Editing a nanobody against a bacterial ferredoxin-type protein

A glutamate stood out at this site, a charged loop residue set between a cysteine and the leucines of a helix. It belonged to the target, a bacterial 4Fe-4S ferredoxin-type domain-containing protein, and the binder was a nanobody of 125 residues.

Target sequence: MAGHVTFLEERCKGCELCLSVCPRHIIVMRAETNAKGYHPATVERMDECTGCASCARMCPDSVITVERG

Starting binder: QVQLVESGGGVVQPGRSLRLSCAASGSLSNLVLEGWYRQAPGKQRELVASIHIKYDYLNYADSVKGRFTISRDNSKNTMYLQMNSLKPEDTAVYYCYALKRDDYYGGYYYYTPYWGQGTQVTVSS

Co-folded model of the target and the binder:
Amino acid sequence: MAGHVTFLEERCKGCELCLSVCPRHIIVMRAETNAKGYHPATVERMDECTGCASCARMCPDSVITVERG
Amino acid sequence: QVQLVESGGGVVQPGRSLRLSCAASGSLSNLVLEGWYRQAPGKQRELVASIHIKYDYLNYADSVKGRFTISRDNSKNTMYLQMNSLKPEDTAVYYCYALKRDDYYGGYYYYTPYWGQGTQVTVSS
């Protein structure tokens, strides 16, 4: 089942906790900082997302939305 | 690169305790996260506990909250999992893992997981 994940990058504080729970290890951090000076999380290879939502449940700033198609 | 060696597994009765250790060696710069996964026969590997090294932020699976404690001794590069009030459902191979931040590429920082060989924990009467 394919998934899709969206990050509110301007709210991300770059804590990296979502990395610990992604089963496909597809979460990366941008080298460029957001307006608050943090390196925000995103996904480079969205086609590998399973839609498990573990990242969204982990995020302490609630910046991750997950959908299943 | 990064070598992880678990120890402390064994067979214990329900209600007893075990302490797992994970010694890290090799190139340890840029470690971001360390933690424990477990895999029971016929099940997927699941996160048990993790610690974010920079922020000392701890995370536990719901099934182990209040019973398991993760900790790290930075001077020894060793991570521990104290497992109290063990139940038969805790029976699994326990793996330590570490996540290392790589050099950036193409505008992103990528992360590489490293795994230990696993240590068996069996909880049975």
């Amino acid at each position: 089942m394919a998934g899709h994940v969206t990050f509110l990058e301007e709210r991300c504080k770059g804590c990296e906790l979502c990395l610990s729970v992604c089963p496909r290890h597809i979460i990366v951090m941008r080298a460029e900082t957001n307006a608050k000076g943090y390196h925000p999380a995103t996904v480079e290879r969205m086609d590998e997302c399973t839609g498990c939502a573990s990242c969204a449940r982990m995020c302490p700033d609630s910046v991750i939305t997950v959908e299943r198609g | 690169q990064v070598q992880l060696v678990e120890s402390g597994g064994g067979v214990v009765q329900p209600g007893r305790s075990l302490r797992l250790s994970c010694a890290a060696s090799g190139s340890l710069s840029n470690l971001v996260l360390e933690g424990w996964y477990r895999q029971a026969p016929g099940k997927q590997r699941e996160l048990v506990a993790s610690i974010h090294i920079k922020y000392d932020y701890l995370n536990y699976a719901d099934s182990v909250k209040g019973r398991f404690t993760i900790s790290r001794d930075n001077s020894k590069n060793t991570m521990y999992l104290q497992m109290n009030s063990l139940k038969p459902e805790d029976t699994a191979v326990y793996y330590c893992y570490a996540l290392k931040r790589d050099d950036y590429y193409g505008g992103y920082y990528y992360y590489t997981p490293y795994w230990g060989q696993g240590t068996q924990v069996t909880v049975s009467s």

That glutamate, the target's Glu16, was hydrogen-bonded to the binder's His52 and Tyr111. The binder's CDR1 and CDR2 loops and part of its framework covered target residues Cys15 to Val21, while a tyrosine-rich CDR3 ran along the target from Val28 to Ala31. However plausible, all structures and binding effects here were computed, not measured. Each mutant was made from the reference, meaning the best design so far.

1. Binder asparagine 59, which lay in CDR2 against the target's Met58, was changed to threonine. Computed scoring placed the mutant level with the reference, and the edit was not kept. Threonine also touched Met58, so one small polar side chain apparently served as well as the other.

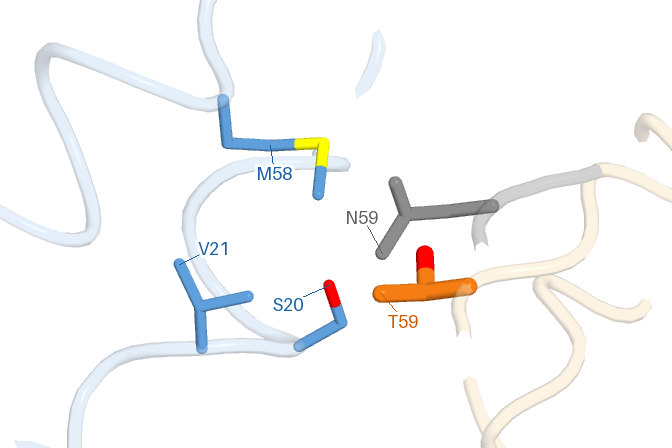
Asparagine 59 to threonine near target Ser20, Val21 and Met58, with the old side chain gray, the new one orange and target residues blue. Here and below, any dashes link polar atoms that lie close in one sampled model; the text follows the consensus of the predictions, so the two can differ.

2. Binder leucine 33 went to methionine and asparagine 59 to tyrosine. Leu33, in CDR1, had rested on the target's Leu19 and Ser20, and Asn59 on its Met58. The pair left predicted affinity about unchanged, so the reference stood. Met33 shifted to target Glu16 and Leu17, while Tyr59 stayed on Met58, perhaps an even trade of contacts.

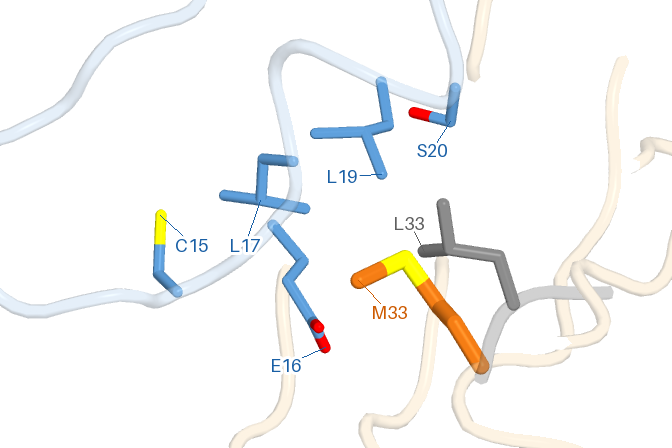
Leucine 33 to methionine, with target Glu16, Leu17, Leu19 and Ser20.

3. In CDR3, tyrosine 104, which touched the target's Ala31, was changed to lysine. Predicted binding surpassed that of the reference, and the edit was carried forward. Lysine touched the same alanine, so the contacts did not explain the gain. A positive charge may have suited a target loop that includes Glu32, though no salt bridge appeared.

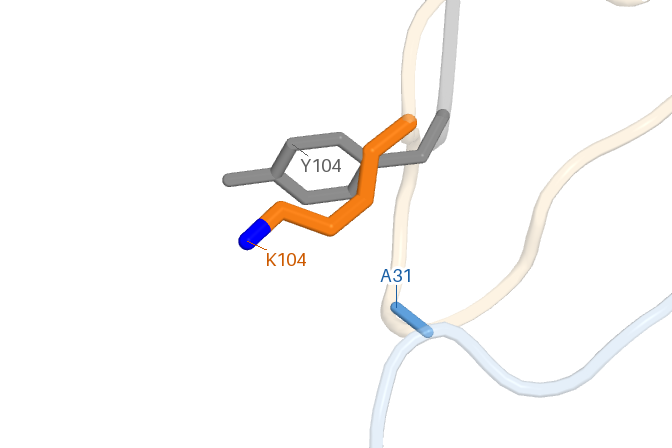
Tyrosine 104 to lysine beside target Ala31.

4. The edits were tyrosine 55 to serine in CDR2 and leucine 99 to isoleucine in CDR3. Tyr55 had only grazed the target's Cys15, while Leu99 leaned on its Leu19. I called the pair a predicted winner, and both entered the reference. Ser55 made no lasting contact, and Ile99 stayed on Leu19. The ring at 55 seemed dispensable and isoleucine may have fitted the helix better, but neither edit was tested alone.

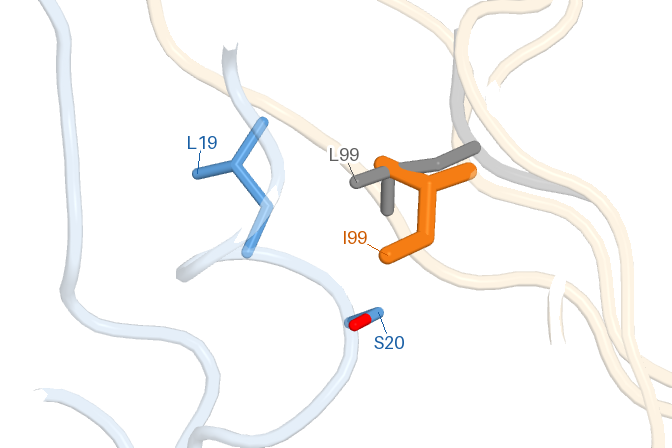
Leucine 99 to isoleucine, with target Leu19 and Ser20.

5. This mutant combined binder tyrosine 57 to lysine, glycine 107 to proline and tyrosine 111 to alanine. Tyr57 had covered target Leu17, and Gly107 had shared a backbone hydrogen bond with target Ala31. Tyr111 had bonded to the target's Glu16 and nestled against its Leu19, Val28 and Met29. The calculation put the mutant far below the reference, and it was dropped. No reliable pose emerged. Any edit could have contributed, since two aromatic rings were removed and proline restricted a bonded stretch of backbone.

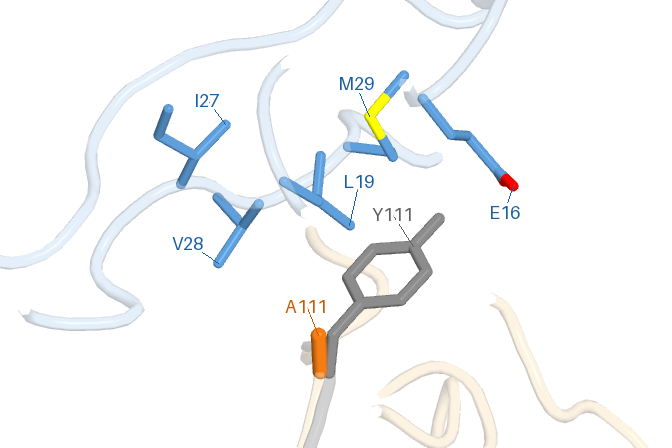
Tyrosine 111 to alanine, with target Glu16, Leu19, Val28 and Met29.

6. In CDR3, isoleucine 99 went to leucine and proline 113 to aspartate. They had touched the target's Leu19 and His25, respectively. These edits sharply lowered predicted affinity and were discarded. Neither new residue held a contact, and binder Leu33 lost Leu19 too. Because leucine had served at 99 earlier, the likelier cause was aspartate, whose charge is costly to bury near a hydrophobic patch.

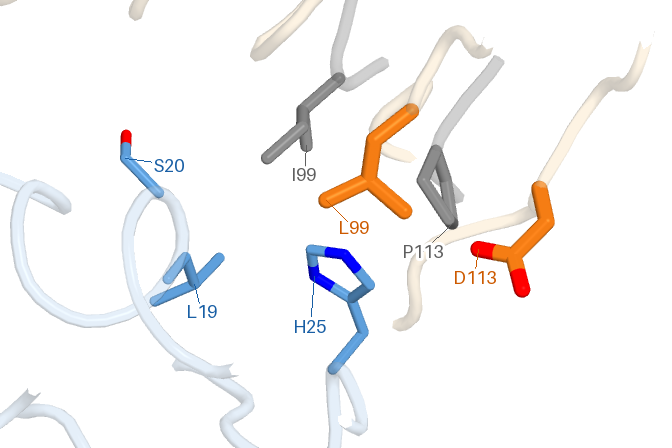
Isoleucine 99 to leucine and proline 113 to aspartate, with target Leu19, Ser20 and His25.

7. Binder tyrosines 108 and 111 were each changed to tryptophan. Tyr108 had spread over the target's Val28, Arg30, Thr42 and Glu44, and Tyr111 had sat among its Glu16, Leu19, Val28 and Met29. Modelled binding trailed far behind that of the reference, which was retained. The mutant could not be placed with confidence. Tryptophan is bulkier and lacks tyrosine's hydroxyl, so crowding at either position or loss of the Glu16 bond could have been responsible.

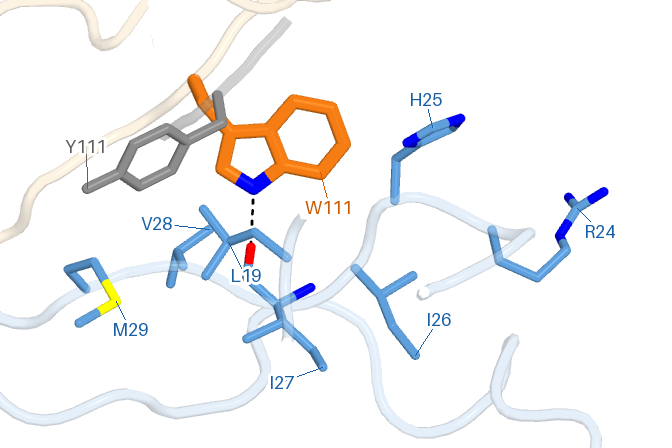
Tyrosine 111 to tryptophan, with target Leu19, His25, Val28 and Met29.

8. Binder tyrosine 109 was changed to proline. It had touched the target's Ala31 and made a backbone-to-backbone hydrogen bond with its Met29. I judged this a heavy loser for predicted binding and set it aside. The model found no trustworthy pose. Proline has no amide hydrogen and fits extended strands poorly, so it probably broke the pairing between CDR3 and the target's strand.

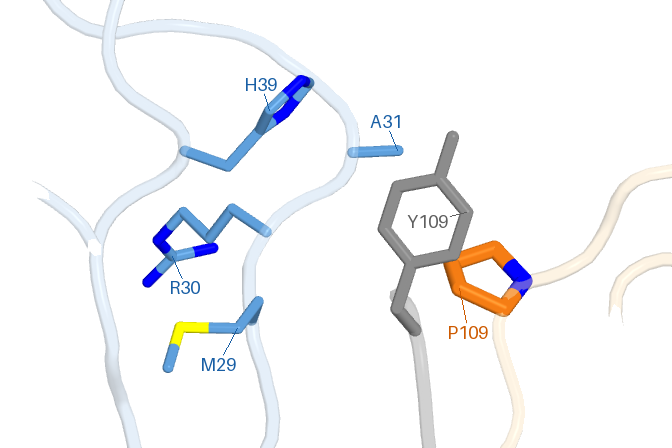
Tyrosine 109 to proline, laid onto the reference's pose, with target Met29, Arg30, Ala31 and His39.

9. Binder asparagine 59 went to valine, isoleucine 99 to leucine and proline 113 to isoleucine. Their target partners had been Met58, Leu19 and His25, in that order. Computed scoring placed the mutant above the reference, and all three edits were kept. Each position retained its partner, although binder Tyr37 lost its bond to the target's Ser20 backbone and binder Tyr111 no longer pressed against Glu16. More hydrophobic surface at 59 or 113 may have outweighed those losses.

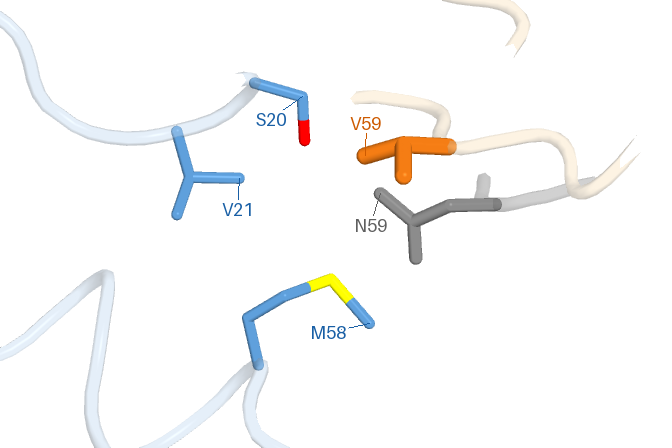
Asparagine 59 to valine, with target Ser20, Val21 and Met58.

10. In CDR3, tyrosine 97 went to methionine, leucine 99 to isoleucine and isoleucine 113 to tyrosine. Tyr97 had brushed the target's Ser20, while Leu99 lay on its Leu19 and Ile113 on its His25. Together the edits raised predicted affinity, making this the new reference. Met97 had no stable contact and Ile99 stayed on Leu19. Tyr113 touched both His25 and Leu19 and hydrogen-bonded to the latter's backbone. The binder's Tyr37 and Tyr111 regained their lost contacts, while its Leu33 left Ser20. Tyrosine's ring and hydroxyl offered a plausible explanation, but that edit was not isolated.

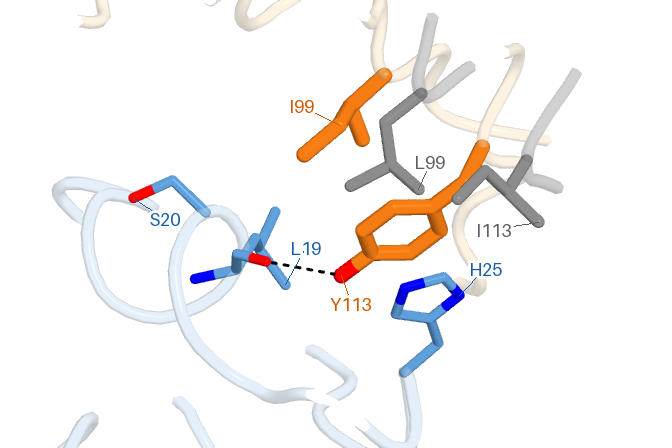
Isoleucine 113 to tyrosine and leucine 99 to isoleucine, with target Leu19, Ser20 and His25.

11. Binder leucine 33 and glycine 107 were each changed to tyrosine. Leu33 had touched target Leu19, and Gly107 had bonded to the backbone of target Ala31. Expected binding fell far short of the reference's, and neither edit was kept. Tyr107 preserved the backbone bond, while Tyr33 left Leu19, touched the target's Ser20 and bonded to the backbone of its Glu16 and Leu17. These contacts did not readily explain the drop. Strain from replacing glycine or from fitting a ring at 33 was possible.

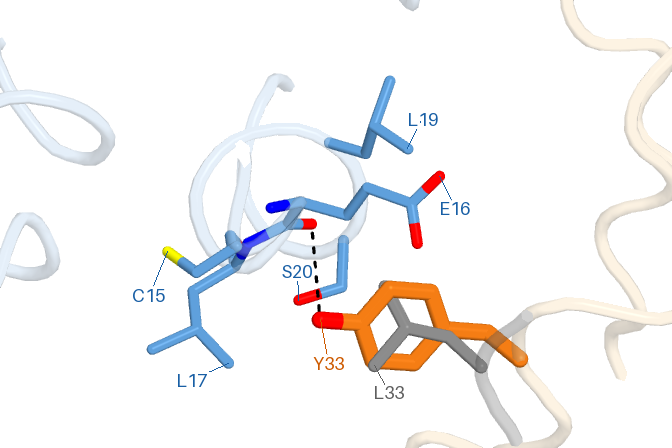
Leucine 33 to tyrosine, with target Glu16, Leu17, Leu19 and Ser20.

12. Binder tyrosine 110, which lay over the target's Val28 and hydrogen-bonded to its Glu44, was changed to isoleucine. I called this a predicted loser by a wide margin, and the reference stood. Ile110 held no contact, and binder Tyr111 eased off target Glu16, though binder Ser50 gained a bond to target Ser20. Hydrophobicity alone seemed insufficient, as isoleucine has neither tyrosine's reach nor its hydroxyl.

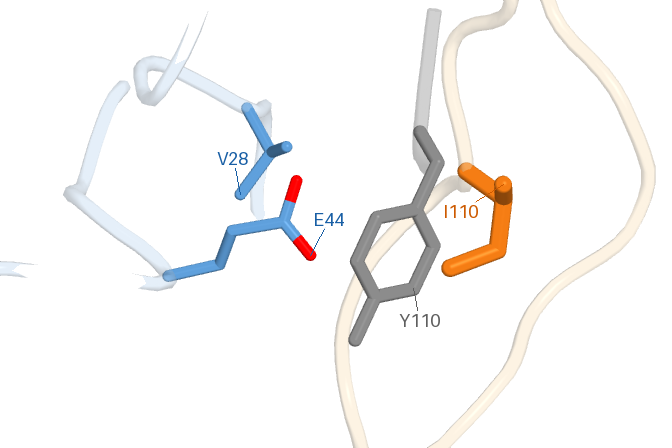
Tyrosine 110 to isoleucine, with target Val28 and Glu44.

13. The CDR3 edits were tyrosine 108 to serine, tyrosine 110 to asparagine and tyrosine 111 to leucine. All three rings had met the target's Val28, with Tyr110 bonding to its Glu44 and Tyr111 to its Glu16. The prediction ranked the mutant far below the reference, so it was dropped. Ser108 only skimmed target Ala31, Asn110 had no regular partner, and Leu111 kept just target Leu19 and Val28. Binder Tyr113 also lost its backbone bond to Leu19. The smaller side chains probably could not both cover the strand and reach the glutamates.

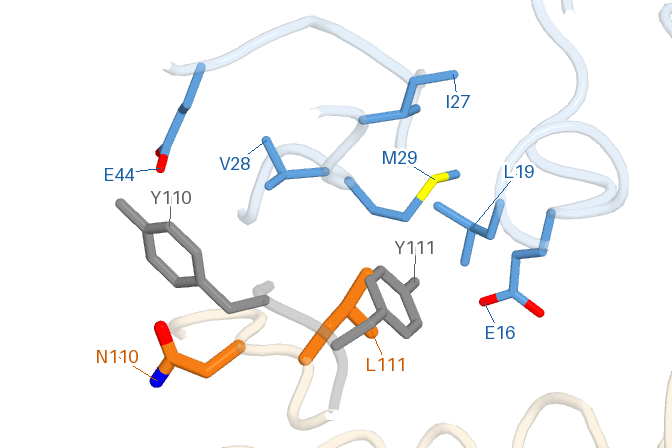
Tyrosine 111 to leucine and tyrosine 110 to asparagine, with target Glu16, Leu19, Val28 and Glu44.

14. Binder valine 59 went to asparagine, isoleucine 99 to leucine and tyrosine 113 to lysine. Val59 had touched the target's Met58, Ile99 its Leu19, and Tyr113 both Leu19 and His25. The edits greatly lowered computed affinity and were not adopted. The binding pose was uncertain. Asn59 and Leu99 had both been in the starting binder, so suspicion fell on lysine.

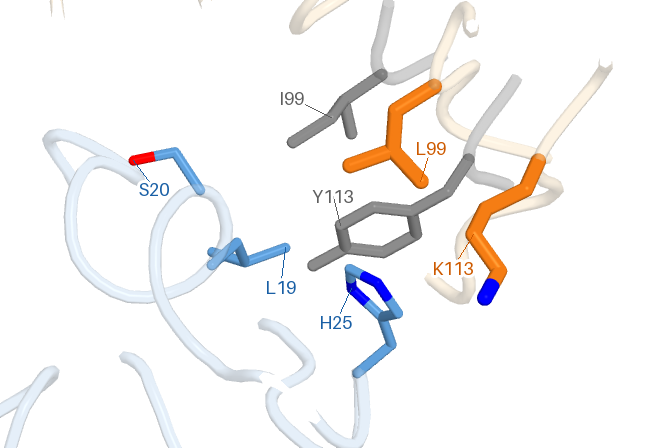
Tyrosine 113 to lysine and isoleucine 99 to leucine, with target Leu19, Ser20 and His25.

15. With Val59 left in place, binder isoleucine 99 went to leucine and tyrosine 113 to lysine. Both had rested on target Leu19, with Tyr113 also bonding to its backbone. Predicted binding lagged far behind that of the reference, which stayed. No dependable pose was found, so the failure did not require asparagine at 59. Replacing a ring with a flexible, charged chain beside Leu19 was the likely cost.

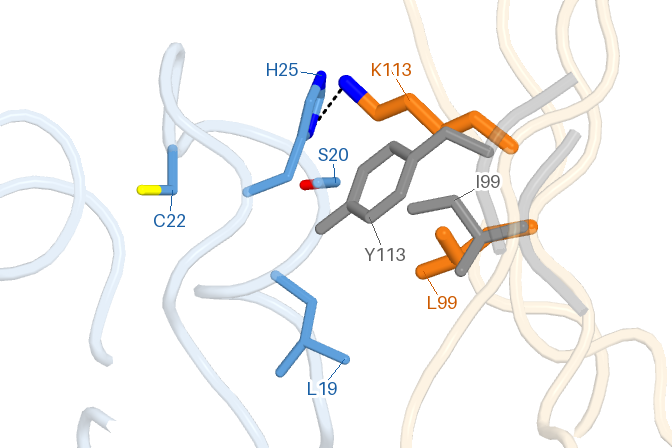
Tyrosine 113 to lysine and isoleucine 99 to leucine, with target Leu19, Ser20, Cys22 and His25.

16. Binder leucine 33 went to glutamine, tyrosine 108 to phenylalanine and tyrosine 113 to arginine. Leu33 and Tyr113 had shared target Leu19, while Tyr108 spanned the target's Val28, Arg30, Thr42 and Glu44. I rated the mutant a severe loser for predicted binding, and it was discarded. Gln33 bonded to the target's Ser20 and Glu16 backbone, and Arg113 to its His25 and Leu19 backbone. Binder Ser50 and Ile99 also gained contacts with Ser20. However, neither Gln33 nor Arg113 packed against Leu19, and Phe108 lost Glu44. The added hydrogen bonds apparently could not repay the lost packing, though no single edit could be blamed.

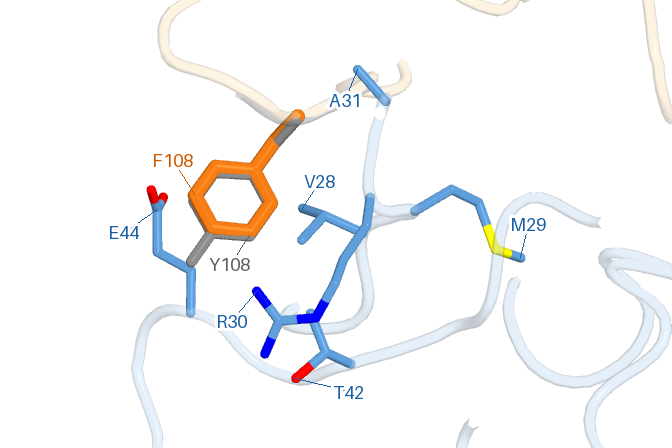
Tyrosine 108 to phenylalanine, with target Val28, Arg30, Thr42 and Glu44.

The best design overall was mutant 10, predicted to bind far better than the start. It differed from the starting binder by Ser55, Val59, Met97, Ile99, Lys104 and Tyr113, and its interface was modelled with confidence.

Final binder: QVQLVESGGGVVQPGRSLRLSCAASGSLSNLVLEGWYRQAPGKQRELVASIHIKSDYLVYADSVKGRFTISRDNSKNTMYLQMNSLKPEDTAVYYCMAIKRDDKYGGYYYYTYYWGQGTQVTVSS

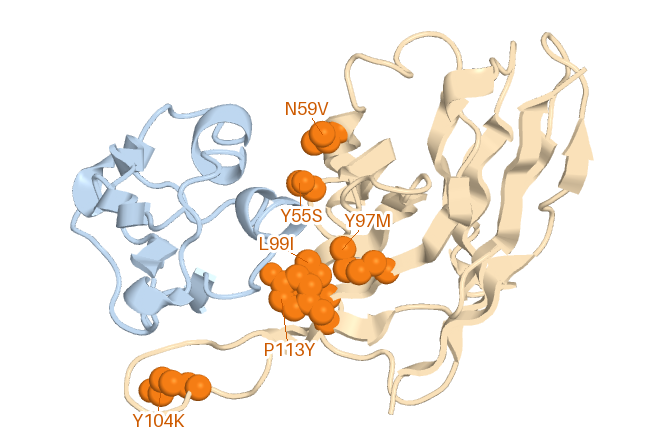
The whole final complex, with the target pale blue, the binder pale orange and side chains that differ from the start as orange spheres.

Against this target, the predictions favored a CDR3 whose backbone paired with the target's Met29 and Ala31 through binder positions 109 and 107. They favored tyrosines at binder positions 108, 110 and 111, with rings covering target Val28 and the latter two bonding to target Glu44 and Glu16. The target's Leu19 was best surrounded by the binder's hydrophobic Leu33 and Ile99, together with Tyr113, which also bonded to its backbone. Lysine was preferred over tyrosine at binder position 104, while position 59 accepted several side chains. The binder's Tyr37 and His52 supplied hydrogen bonds but were never varied.

The predictions argued most directly against proline at binder position 109 and isoleucine at 110. Combined edits also pointed to avoiding charge at 113 and much larger or smaller side chains at 108 and 111. Extra hydrogen bonds were not rewarded when they came with a loss of packing on the target's Leu19.